Biochemist: Let's set out the two chains first. The target is a GntR-type helix-turn-helix domain protein from Pseudomonadota, a family best known as DNA-binding regulators.
Target: MEGVSTQQIVEKVWLSIAERRLRPGVQLKEEKMAEIFDVSRARIRQALASLKREGLVDILPNRGAFVCKLLSGKPGMFSL
The binder is a nanobody, numbered sequentially along the chain shown.
Starting design: EVQLVESGGGLVQAGGSLRLSCVASGITLSGRIMAWYRQPPGNERDWVATIFRERTAYADSVKGRFTVSRDNAKNTLYLQMNSLEPEDTATYYCWDDRSDIWGQGTLVTVSS

Predicted complex (target, then binder):
């Protein structure tokens, strides 16, 4: 049984970022996303890794995943 | 200093096409989130399209009719608008996410 694919999750998050529904610096909580998409947390982690490789998300150790702030220029947590 | 200058607007009949340009100076467009917005007369500014690297996204009202693209060599963002409708009448703005800078806008008027 296939559920929502990693690529589908990536596309939905991209669209939300592109429309500014997900603002820079907003946290993307794995458990919440797993619930929303009705998939495993492992599937969410795969999607977040893909988004990180594209520069759309930052993953901070012990802090979680965040929508990347392209304007800040600071590594890690966004202050804006 | 960052400047964005839109051009290509004008009067066109419904069903027609226009290509808008946004020439940037003071920044390099590659690797940035860039977007087109539009402000219909007497209304709020609405999102139209966004481009980031190879990714594009469009408002539902323009999907299949508008195409955003960029030419990194000319440091220019484009919006190709096809099958124009009177509801597309607006001032179109180019926006750079990183600097939060807008252009001055270019007016598109679509007559029926």
């Amino acid at each position: 049984m296939e559920g929502v694919s990693t690529q589908q999750i990536v596309e939905k998050v991209w669209l939300s970022i592109a429309e500014r529904r997900l603002r820079p610096g907003v946290q993307l909580k794995e458990e919440k996303m797993a619930e929303i998409f009705d998939v495993s947390r492992a599937r969410i982690r795969q999607a977040l890794a893909s988004l990180k490789r594209e520069g759309l998300v930052d993953i901070l150790p012990n802090r979680g995943a965040f929508v990347c702030k392209l304007l800040s220029g600071k590594p890690g947590m966004f202050s804006l | 200093e960052v400047q964005l200058v839109e051009s290509g607007g004008g009067l066109v009949q419904a069903g027609g096409s226009l290509r808008l340009s946004c020439v940037a100076s003071g920044i390099t467009l590659s690797g940035r989130i860039m977007a087109w917005y539009r402000q219909p007369p007497g209304n709020e500014r609405d999102w139209v399209a966004t481009i980031f690297r190879e990714r594009t996204a469009y408002a539902d009202s323009v999907k299949g009719r508008f195409t955003v693209s960029r030419d990194n060599a000319k440091n220019t963002l484009y919006l190709q608008m096809n099958s124009l409708e009177p509801e597309d009448t607006a001032t179109y703005y180019c926006w750079d996410d990183r600097s939060d800078i807008w252009g001055q806008g270019t007016l598109v008027t679509v007559s029926s």
Where does the binder sit?

Structural biologist: On a target helix running through Glu11, Trp14, Ala18 and Glu19, plus nearby Arg20, Glu54 and Leu56. Most contacts come from the binder's CDR2. Phe52 packs on Trp14 and Leu56, Arg55 forms salt bridges with Glu11 and Glu54, and Ala57 packs on Trp14. The Thr50 side chain hydrogen-bonds to the backbone of Ala18, the Arg53 side chain to that of Glu54, and the Thr56 backbone bonds to Trp14. Framework Trp47 covers Ala18 and Glu19, and CDR3 Trp95 packs on Arg20. All of this, contacts and outcomes alike, is computed from predicted structures; nothing here has been measured.

Biochemist: Take Phe52Val, Arg55Asp and Thr56Ile together in CDR2. They replace the ring on Trp14 and Leu56, the salt-bridging arginine, and the threonine whose backbone bonds to Trp14. Should I expect them to leave predicted binding intact, or change it?

Structural biologist: Change it, much for the worse. The model finds no reliable placement for this variant, so its new contacts can't be read. Asp55 probably hurts by putting a negative charge where Arg55 met two glutamates, but three mutations share the result. The starting design remains the best design so far.

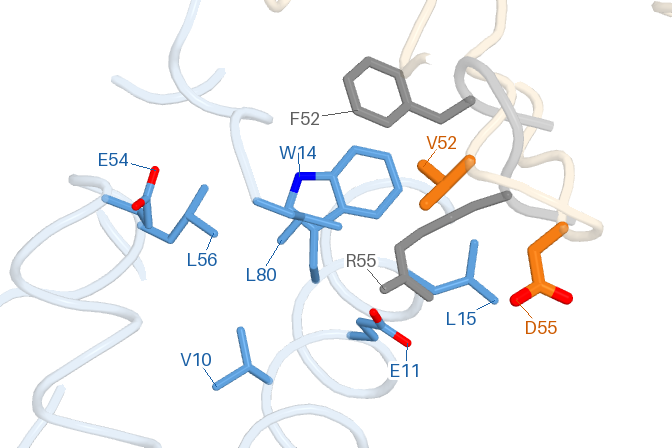
Close-up of Phe52Val and Arg55Asp, with old side chains gray, new ones orange, and target residues including Glu11, Trp14, Glu54 and Leu56 blue. Throughout, dashed lines are the polar contacts of just the one model drawn; the discussion ignores those that don't recur across predictions.

Biochemist: Back on the starting design, Thr50Ile and Thr56Val. Thr50 bonds to the Ala18 backbone and packs on Ala18; Thr56 makes its backbone bond to Trp14. Stronger or weaker predicted binding?

Structural biologist: Much weaker, again without a dependable pose. Isoleucine has no hydroxyl, so it can't replace Thr50's side-chain hydrogen bond, a plausible part of the loss. Valine's share can't be separated. Neither mutation is kept.

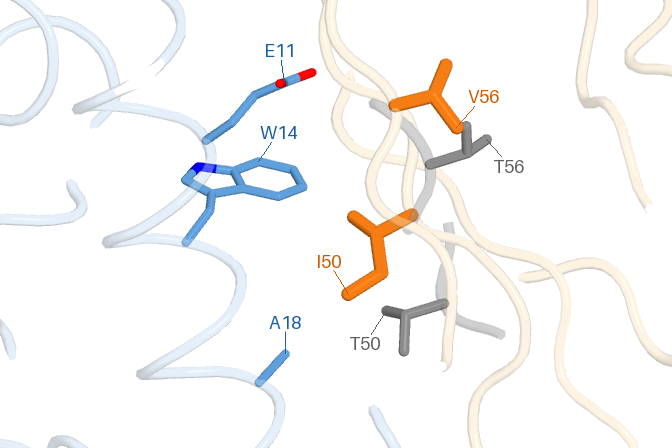
Close-up of Thr50Ile and Thr56Val beside target residues Glu11, Trp14 and Ala18.

Biochemist: Next, Arg55Phe with Asp97Met. Arg55 holds Glu11 and Glu54 and also packs on Trp14; Asp97, in CDR3, only grazes the target's Leu71. Describe the change in predicted affinity.

Structural biologist: It falls clearly, though not as far as in the previous two variants. The new contacts are too uncertain to describe. Phenylalanine could suit Trp14, but it carries no charge for the two glutamates, which may be the cost. The starting design stands.

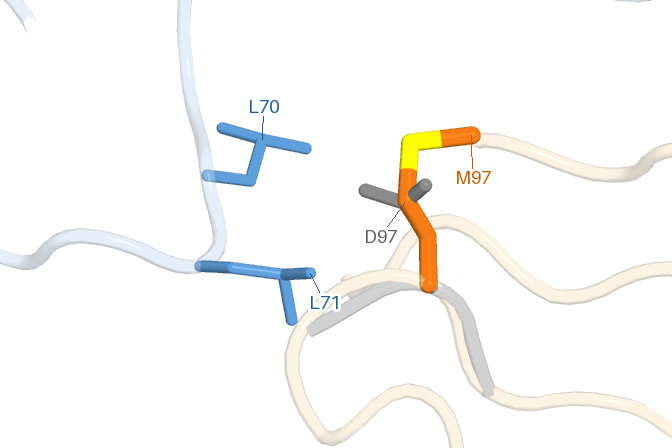
Close-up of Asp97Met, the variant laid onto the earlier design's pose, with target residues Leu70 and Leu71.

Biochemist: A gentler-looking pair: Phe52Tyr and Arg55Lys. One keeps an aromatic ring over Trp14 and Leu56, the other keeps a positive charge near Glu11 and Glu54. Does predicted binding stay intact, or change?

Structural biologist: It changes, and much for the worse. No trustworthy pose emerges, so I can't say which contacts survive. Tyrosine adds a polar hydroxyl at a largely greasy spot, which may be unwelcome, but the lysine could equally be at fault. Both are dropped.

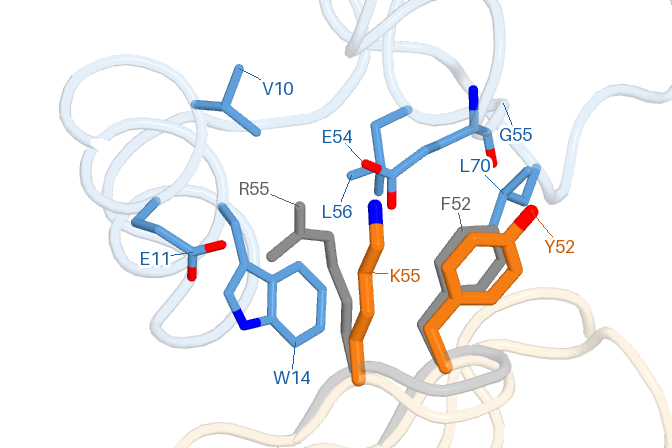
Close-up of Phe52Tyr and Arg55Lys, the variant laid onto the earlier design's pose, with target residues including Glu11, Trp14, Glu54 and Leu56.

Biochemist: Now Thr50Ser and Arg53Met, still on the starting design. Thr50 serves Ala18, and the Arg53 side chain bonds to the Glu54 backbone. Which word fits the predicted binding, stronger or weaker?

Structural biologist: Weaker, by a large margin, and the pose is unresolved. Serine keeps a hydroxyl, whereas methionine cannot supply Arg53's hydrogen bond. That makes Arg53Met a reasonable suspect, though not a proven one. The best design so far is unchanged.

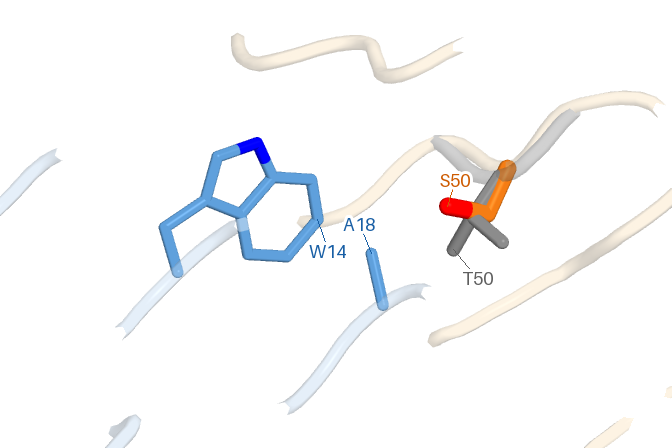
Close-up of Thr50Ser, the variant laid onto the earlier design's pose, with target residues Trp14 and Ala18.

Biochemist: Then Phe52Ile and Arg53Asn. That swaps the ring on Trp14 and Leu56 for a branched aliphatic chain, and the arginine bonded to Glu54's backbone for a short polar one. How does predicted affinity move?

Structural biologist: It drops sharply. The model commits to no binding mode here. Isoleucine is still greasy but lacks the flat ring that sat against Trp14, so lost aromatic packing may contribute. Asparagine's effect is tangled up with it, and neither goes forward.

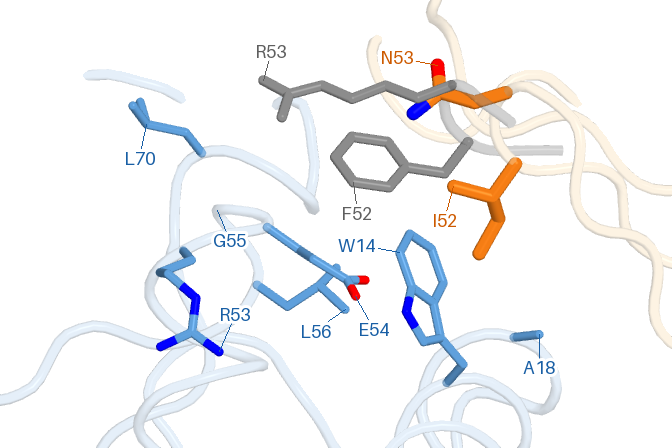
Close-up of Phe52Ile and Arg53Asn beside target residues including Trp14, Glu54, Gly55 and Leu56.

Biochemist: Arg53Phe and Arg55Asp remove two arginines at once: the one bonded to Glu54's backbone, and the one bridging Glu11 and Glu54. Is predicted binding left intact, or altered?

Structural biologist: Altered, and far worse. The interface can't be placed with any confidence. The likeliest problem is electrostatic, since two positive charges disappear and a negative one arrives near target glutamates. The starting design is still the reference.

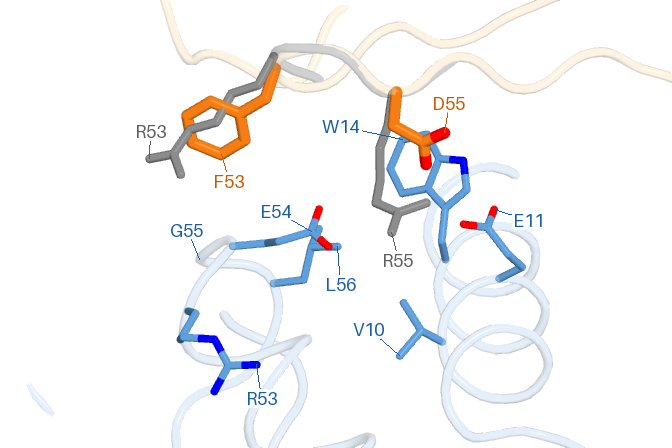
Close-up of Arg53Phe and Arg55Asp, the variant laid onto the earlier design's pose, with target residues including Glu11, Trp14 and Glu54.

Biochemist: Arg55Lys returns, now with Asp97Leu and Arg98Ser in CDR3. Arg55 is the salt-bridging residue; Asp97 only brushes Leu71, and Arg98 only brushes Leu70 and Leu71. Stronger or weaker, by prediction?

Structural biologist: Much weaker, with no readable set of new contacts. Lysine retains the charge, so charge alone may not replace Arg55, but the two CDR3 mutations prevent a firm verdict. All three are discarded.

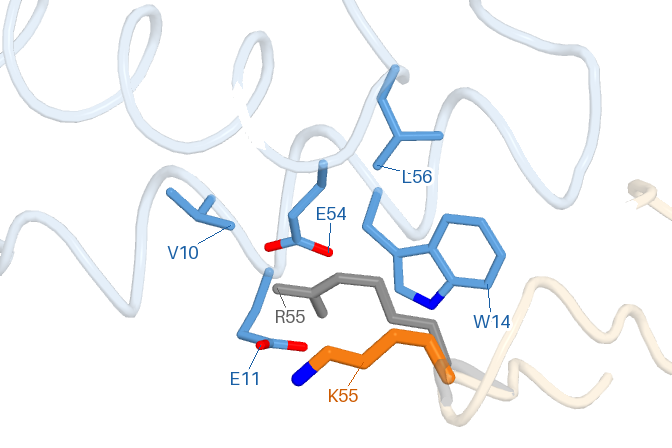
Close-up of Arg55Lys, the variant laid onto the earlier design's pose, with target residues Val10, Glu11, Trp14, Glu54 and Leu56.

Biochemist: Arg55Leu with Asp97Gly, again on the starting design. Arg55 has its two glutamates and Trp14; Asp97 has its slight touch on Leu71. What is the change in predicted affinity?

Structural biologist: A clear fall, short of the largest ones. The pose is too doubtful to give new contacts. Leucine is uncharged and so can't form Arg55's salt bridges, which probably matters, although Asp97Gly may contribute. The best design so far stays put.

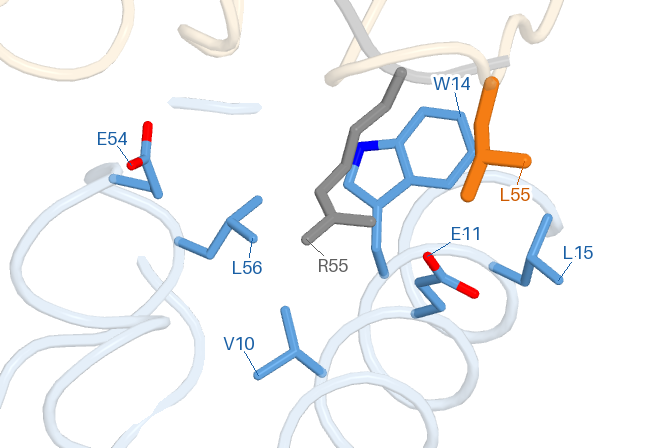
Close-up of Arg55Leu beside target residues including Glu11, Trp14, Glu54 and Leu56.

Biochemist: Moving along CDR3, Ser99Thr and Asp100Leu. Neither original residue has a steady contact with the target. Should predicted binding stay intact, or change?

Structural biologist: It stays essentially intact. Thr99 and Leu100 make no steady contact either, which fits the flat result. Phe52 picks up some packing on Glu54, without a visible benefit. The pair isn't adopted, so the starting design carries on.

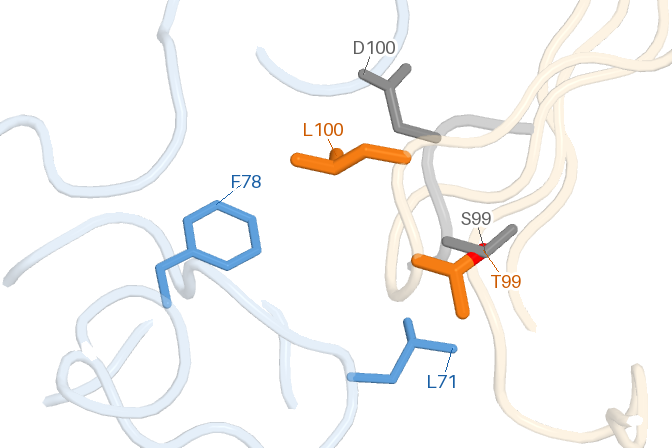
Close-up of Ser99Thr and Asp100Leu near target residues Leu71 and Phe78.

Biochemist: Phe52Leu and Ala57Arg next. Phe52 packs on Trp14 and Leu56, and small Ala57 also packs on Trp14. Pick a word for the predicted binding: stronger or weaker?

Structural biologist: Weaker, and heavily so, with the binding mode left unsettled. Leucine gives up the aromatic ring, while arginine puts a long charged chain where a small one lay against Trp14. Either could be responsible. Both are rejected.

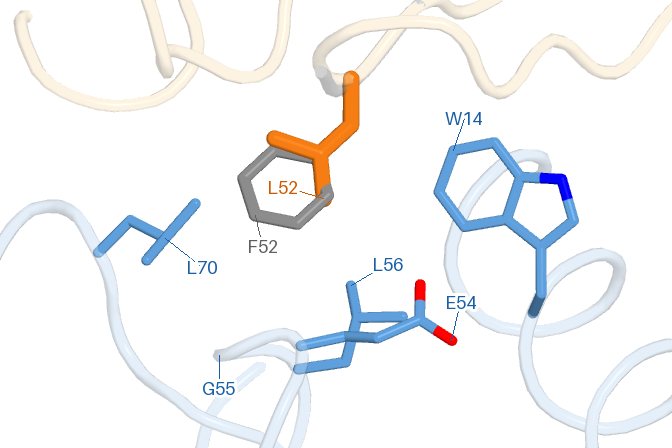
Close-up of Phe52Leu, the variant laid onto the earlier design's pose, with target residues Trp14, Glu54, Gly55, Leu56 and Leu70.

Biochemist: Phe52Asn and Arg98Met, on the same starting design. Phe52 has its packing on Trp14 and Leu56; Arg98 makes only marginal contact with Leu70 and Leu71. Describe the shift in predicted affinity.

Structural biologist: A large fall, and no pose worth interpreting. Asparagine is small and polar, a poor substitute for a ring between Trp14 and Leu56, so it is the likelier culprit. Methionine at 98 isn't tested alone. The reference stays the same.

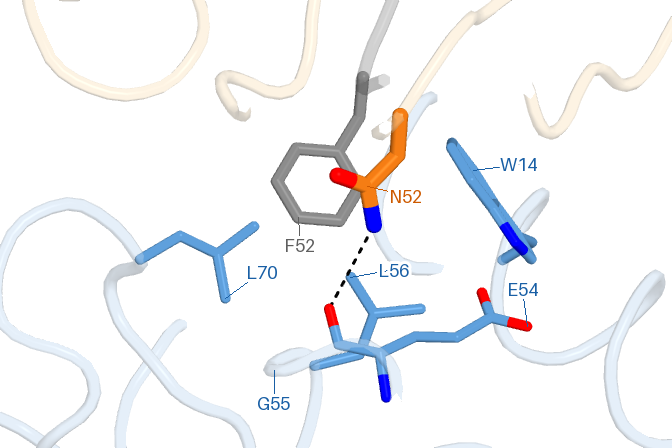
Close-up of Phe52Asn beside target residues Trp14, Glu54, Gly55, Leu56 and Leu70.

Biochemist: Over to CDR1 with Ile33Glu, paired with Arg98Lys in CDR3. Ile33 has no steady target contact, and Arg98 still only skims the two leucines. Is predicted binding kept, or changed?

Structural biologist: Changed, much for the worse, and the model can't fix the binder in place. Lys98 preserves a positive charge, while Glu33 swaps a greasy side chain for a charged one. The latter may be the problem, but the pair doesn't settle it. Neither is retained.

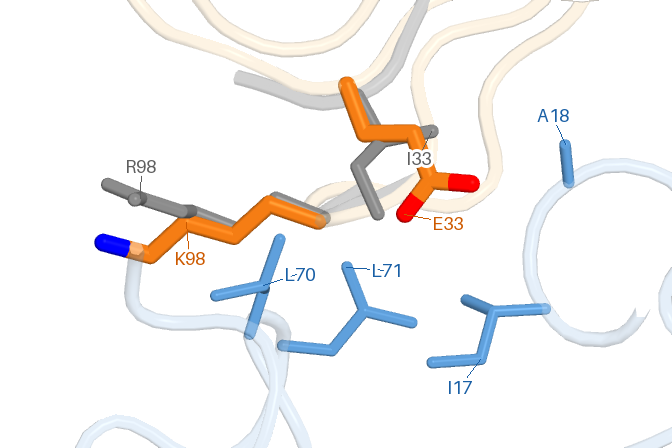
Close-up of Ile33Glu and Arg98Lys, the variant laid onto the earlier design's pose, with target residues Ile17, Ala18, Leu70 and Leu71.

Biochemist: Arg32Phe and Arg98Gly remove two positive charges, one in CDR1 and one in CDR3. Arg32 has no steady contact; Arg98 has its faint one with Leu70 and Leu71. Stronger or weaker predicted binding?

Structural biologist: Stronger, clearly. Phe32 now packs on Leu70, Leu71, Ser72 and Gly73, while Gly98 just touches Ser72. An aromatic ring suits the two leucines, a likely source of the gain, though Gly98 may help too. Both mutations are carried forward in a new best design so far.

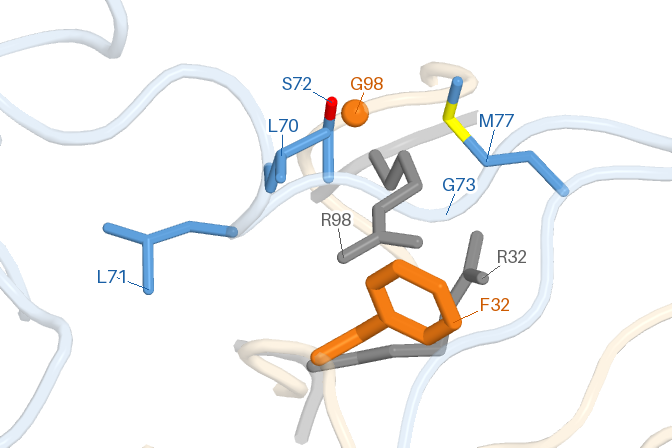
Close-up of Arg32Phe and Arg98Gly, the old binder laid onto the new pose, with target residues Leu70, Leu71, Ser72, Gly73 and Met77.

Biochemist: On that design, Phe32Arg, Ile33Phe and Glu54Lys. Phe32 has the packing just described, Ile33 lightly touches Ile17, and the binder's own Glu54 has no steady contact. What happens to predicted affinity?

Structural biologist: It rises clearly again. Phe33 packs on Ile17, Ala18, Arg20 and Leu71, and its backbone hydrogen-bonds to Ser72. Arg32, back to its original identity, packs only on Ser72, and Lys54 makes no steady contact. The ring at 33 probably more than repays the one lost at 32. All three mutations are kept, along with Gly98.

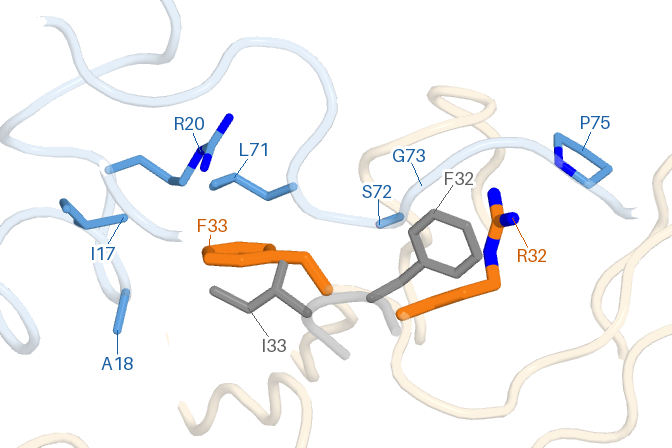
Close-up of Phe32Arg and Ile33Phe beside target residues including Ile17, Ala18, Arg20, Leu71 and Ser72.

Biochemist: From there, Phe33Ile and Asp97Lys. Phe33 has its new packing and backbone bond, and Asp97 now forms a salt bridge with the target's Arg20. Does predicted binding hold, or change?

Structural biologist: It changes, much for the worse, and no firm pose comes back. Lys97 sets a positive charge against Arg20, while Ile33 gives up the aromatic ring. Both are plausible causes, and they can't be told apart. Phe33 and Asp97 stay.

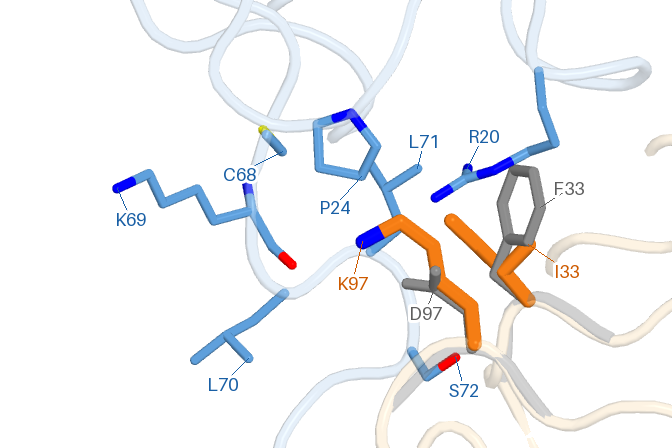
Close-up of Phe33Ile and Asp97Lys, the variant laid onto the earlier design's pose, with target residues including Arg20, Lys69, Leu71 and Ser72.

Biochemist: Gly31Trp with Phe33Gln, both in CDR1. Gly31 hardly meets Leu71, whereas Phe33 covers Ile17, Ala18, Arg20 and Leu71 and bonds to Ser72. Would you call the predicted binding stronger or weaker?

Structural biologist: Much weaker. This time the contacts can be read: the binder shifts, Trp31 finds no steady contact, and the Gln33 side chain bonds to the Ile17 backbone. Phe52 loses its packing on Leu71, and Arg55 its packing on Glu54. One polar bond probably doesn't make up for the aromatic packing lost at 33. The pair is set aside.

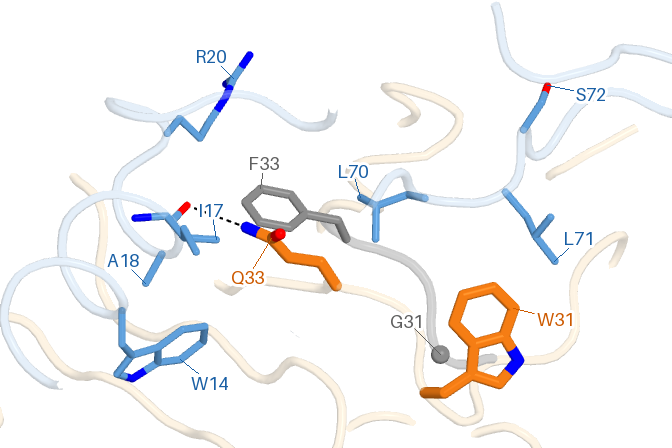
Close-up of Gly31Trp and Phe33Gln beside target residues including Trp14, Ile17, Ala18, Arg20 and Leu71.

Biochemist: Ser30Glu and Asp97Glu, on the best design so far. Ser30 has no steady contact, and Asp97 has its salt bridge with Arg20. Describe the change in predicted affinity.

Structural biologist: It rises clearly. Glu97 packs on Leu71 and hydrogen-bonds to Ser72, both side chain and backbone, in place of the Arg20 salt bridge. Phe33 also loses its packing on Arg20, and Glu30 barely reaches Met77. Glutamate's extra length may help it engage Ser72. Both mutations join the best design so far.

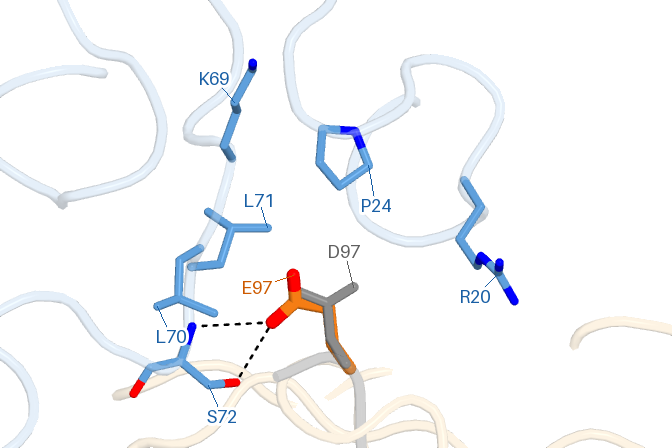
Close-up of Asp97Glu beside target residues Arg20, Pro24, Lys69, Leu70, Leu71 and Ser72.

Biochemist: Now Phe52Tyr and Ala57Ser. In this design Phe52 packs on Trp14, Gly55, Leu56 and Leu71, and Ala57 on Trp14. Is predicted binding left intact, or changed?

Structural biologist: Changed, much for the worse, and the contacts don't explain it. Tyr52 keeps all of Phe52's packing and adds side-chain hydrogen bonds to the backbones of Gly55 and Leu71; Ser57 still packs on Trp14. More listed contacts needn't mean stronger predicted binding. Neither mutation is taken up.

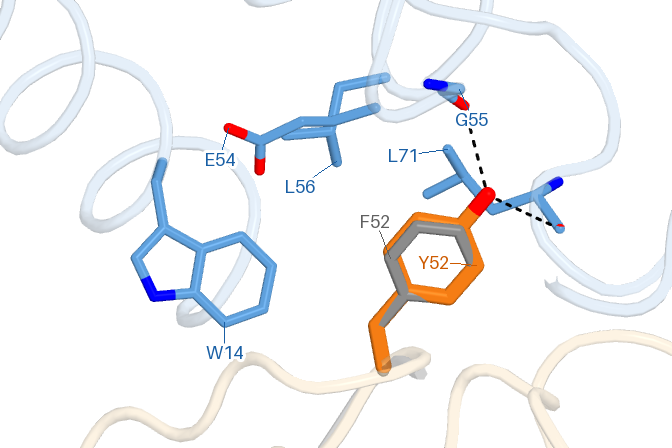
Close-up of Phe52Tyr beside target residues Trp14, Glu54, Gly55, Leu56 and Leu71.

Biochemist: Which design comes out on top overall, and how does it compare with the start?

Structural biologist: The one completed by Ser30Glu and Asp97Glu. It is predicted to bind far better than the starting design, with a confidently modelled interface. Its net changes are Ser30Glu, Ile33Phe, Glu54Lys, Asp97Glu and Arg98Gly.
Final design: EVQLVESGGGLVQAGGSLRLSCVASGITLEGRFMAWYRQPPGNERDWVATIFRKRTAYADSVKGRFTVSRDNAKNTLYLQMNSLEPEDTATYYCWDEGSDIWGQGTLVTVSS

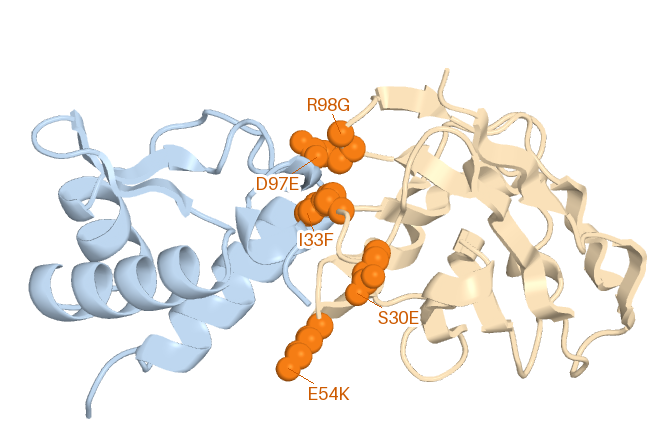
The whole final complex, target pale blue and binder pale orange, with side chains that differ from the start as orange spheres.

Biochemist: So what does this target want from a binder?

Structural biologist: The predictions favor keeping the CDR2 core. Position 52 wants phenylalanine against Trp14 and Leu56: valine, isoleucine, leucine, asparagine and tyrosine all come in variants that fare much worse, though always with a partner mutation. Position 55 favors arginine facing Glu11 and Glu54. Aspartate, phenylalanine, leucine and even lysine accompany losses there, again never alone.

Thr50 and Arg53 look worth keeping for their side-chain bonds to the target backbone, and Thr56 and Ala57 for their contacts with Trp14. The evidence on each comes only from combined mutations. Trp47 and Trp95 also contribute contacts, but no variant tests them.

Biochemist: And outside CDR2?

Structural biologist: Position 33 favors phenylalanine, which reaches Ile17, Ala18 and Leu71; variants with glutamate, isoleucine or glutamine there do much worse. Position 97 favors an acidic residue, with glutamate engaging Leu71 and Ser72, while lysine near Arg20 looks risky. Glycine at 98 travels with the gains, but its own share is unknown, as are those of Glu30 and Lys54.

What to avoid, then, is negative charge facing Glu11 and Glu54, positive charge facing Arg20, and polar replacements for the rings at 52 and 33. Whether the final design truly binds remains a question for experiment.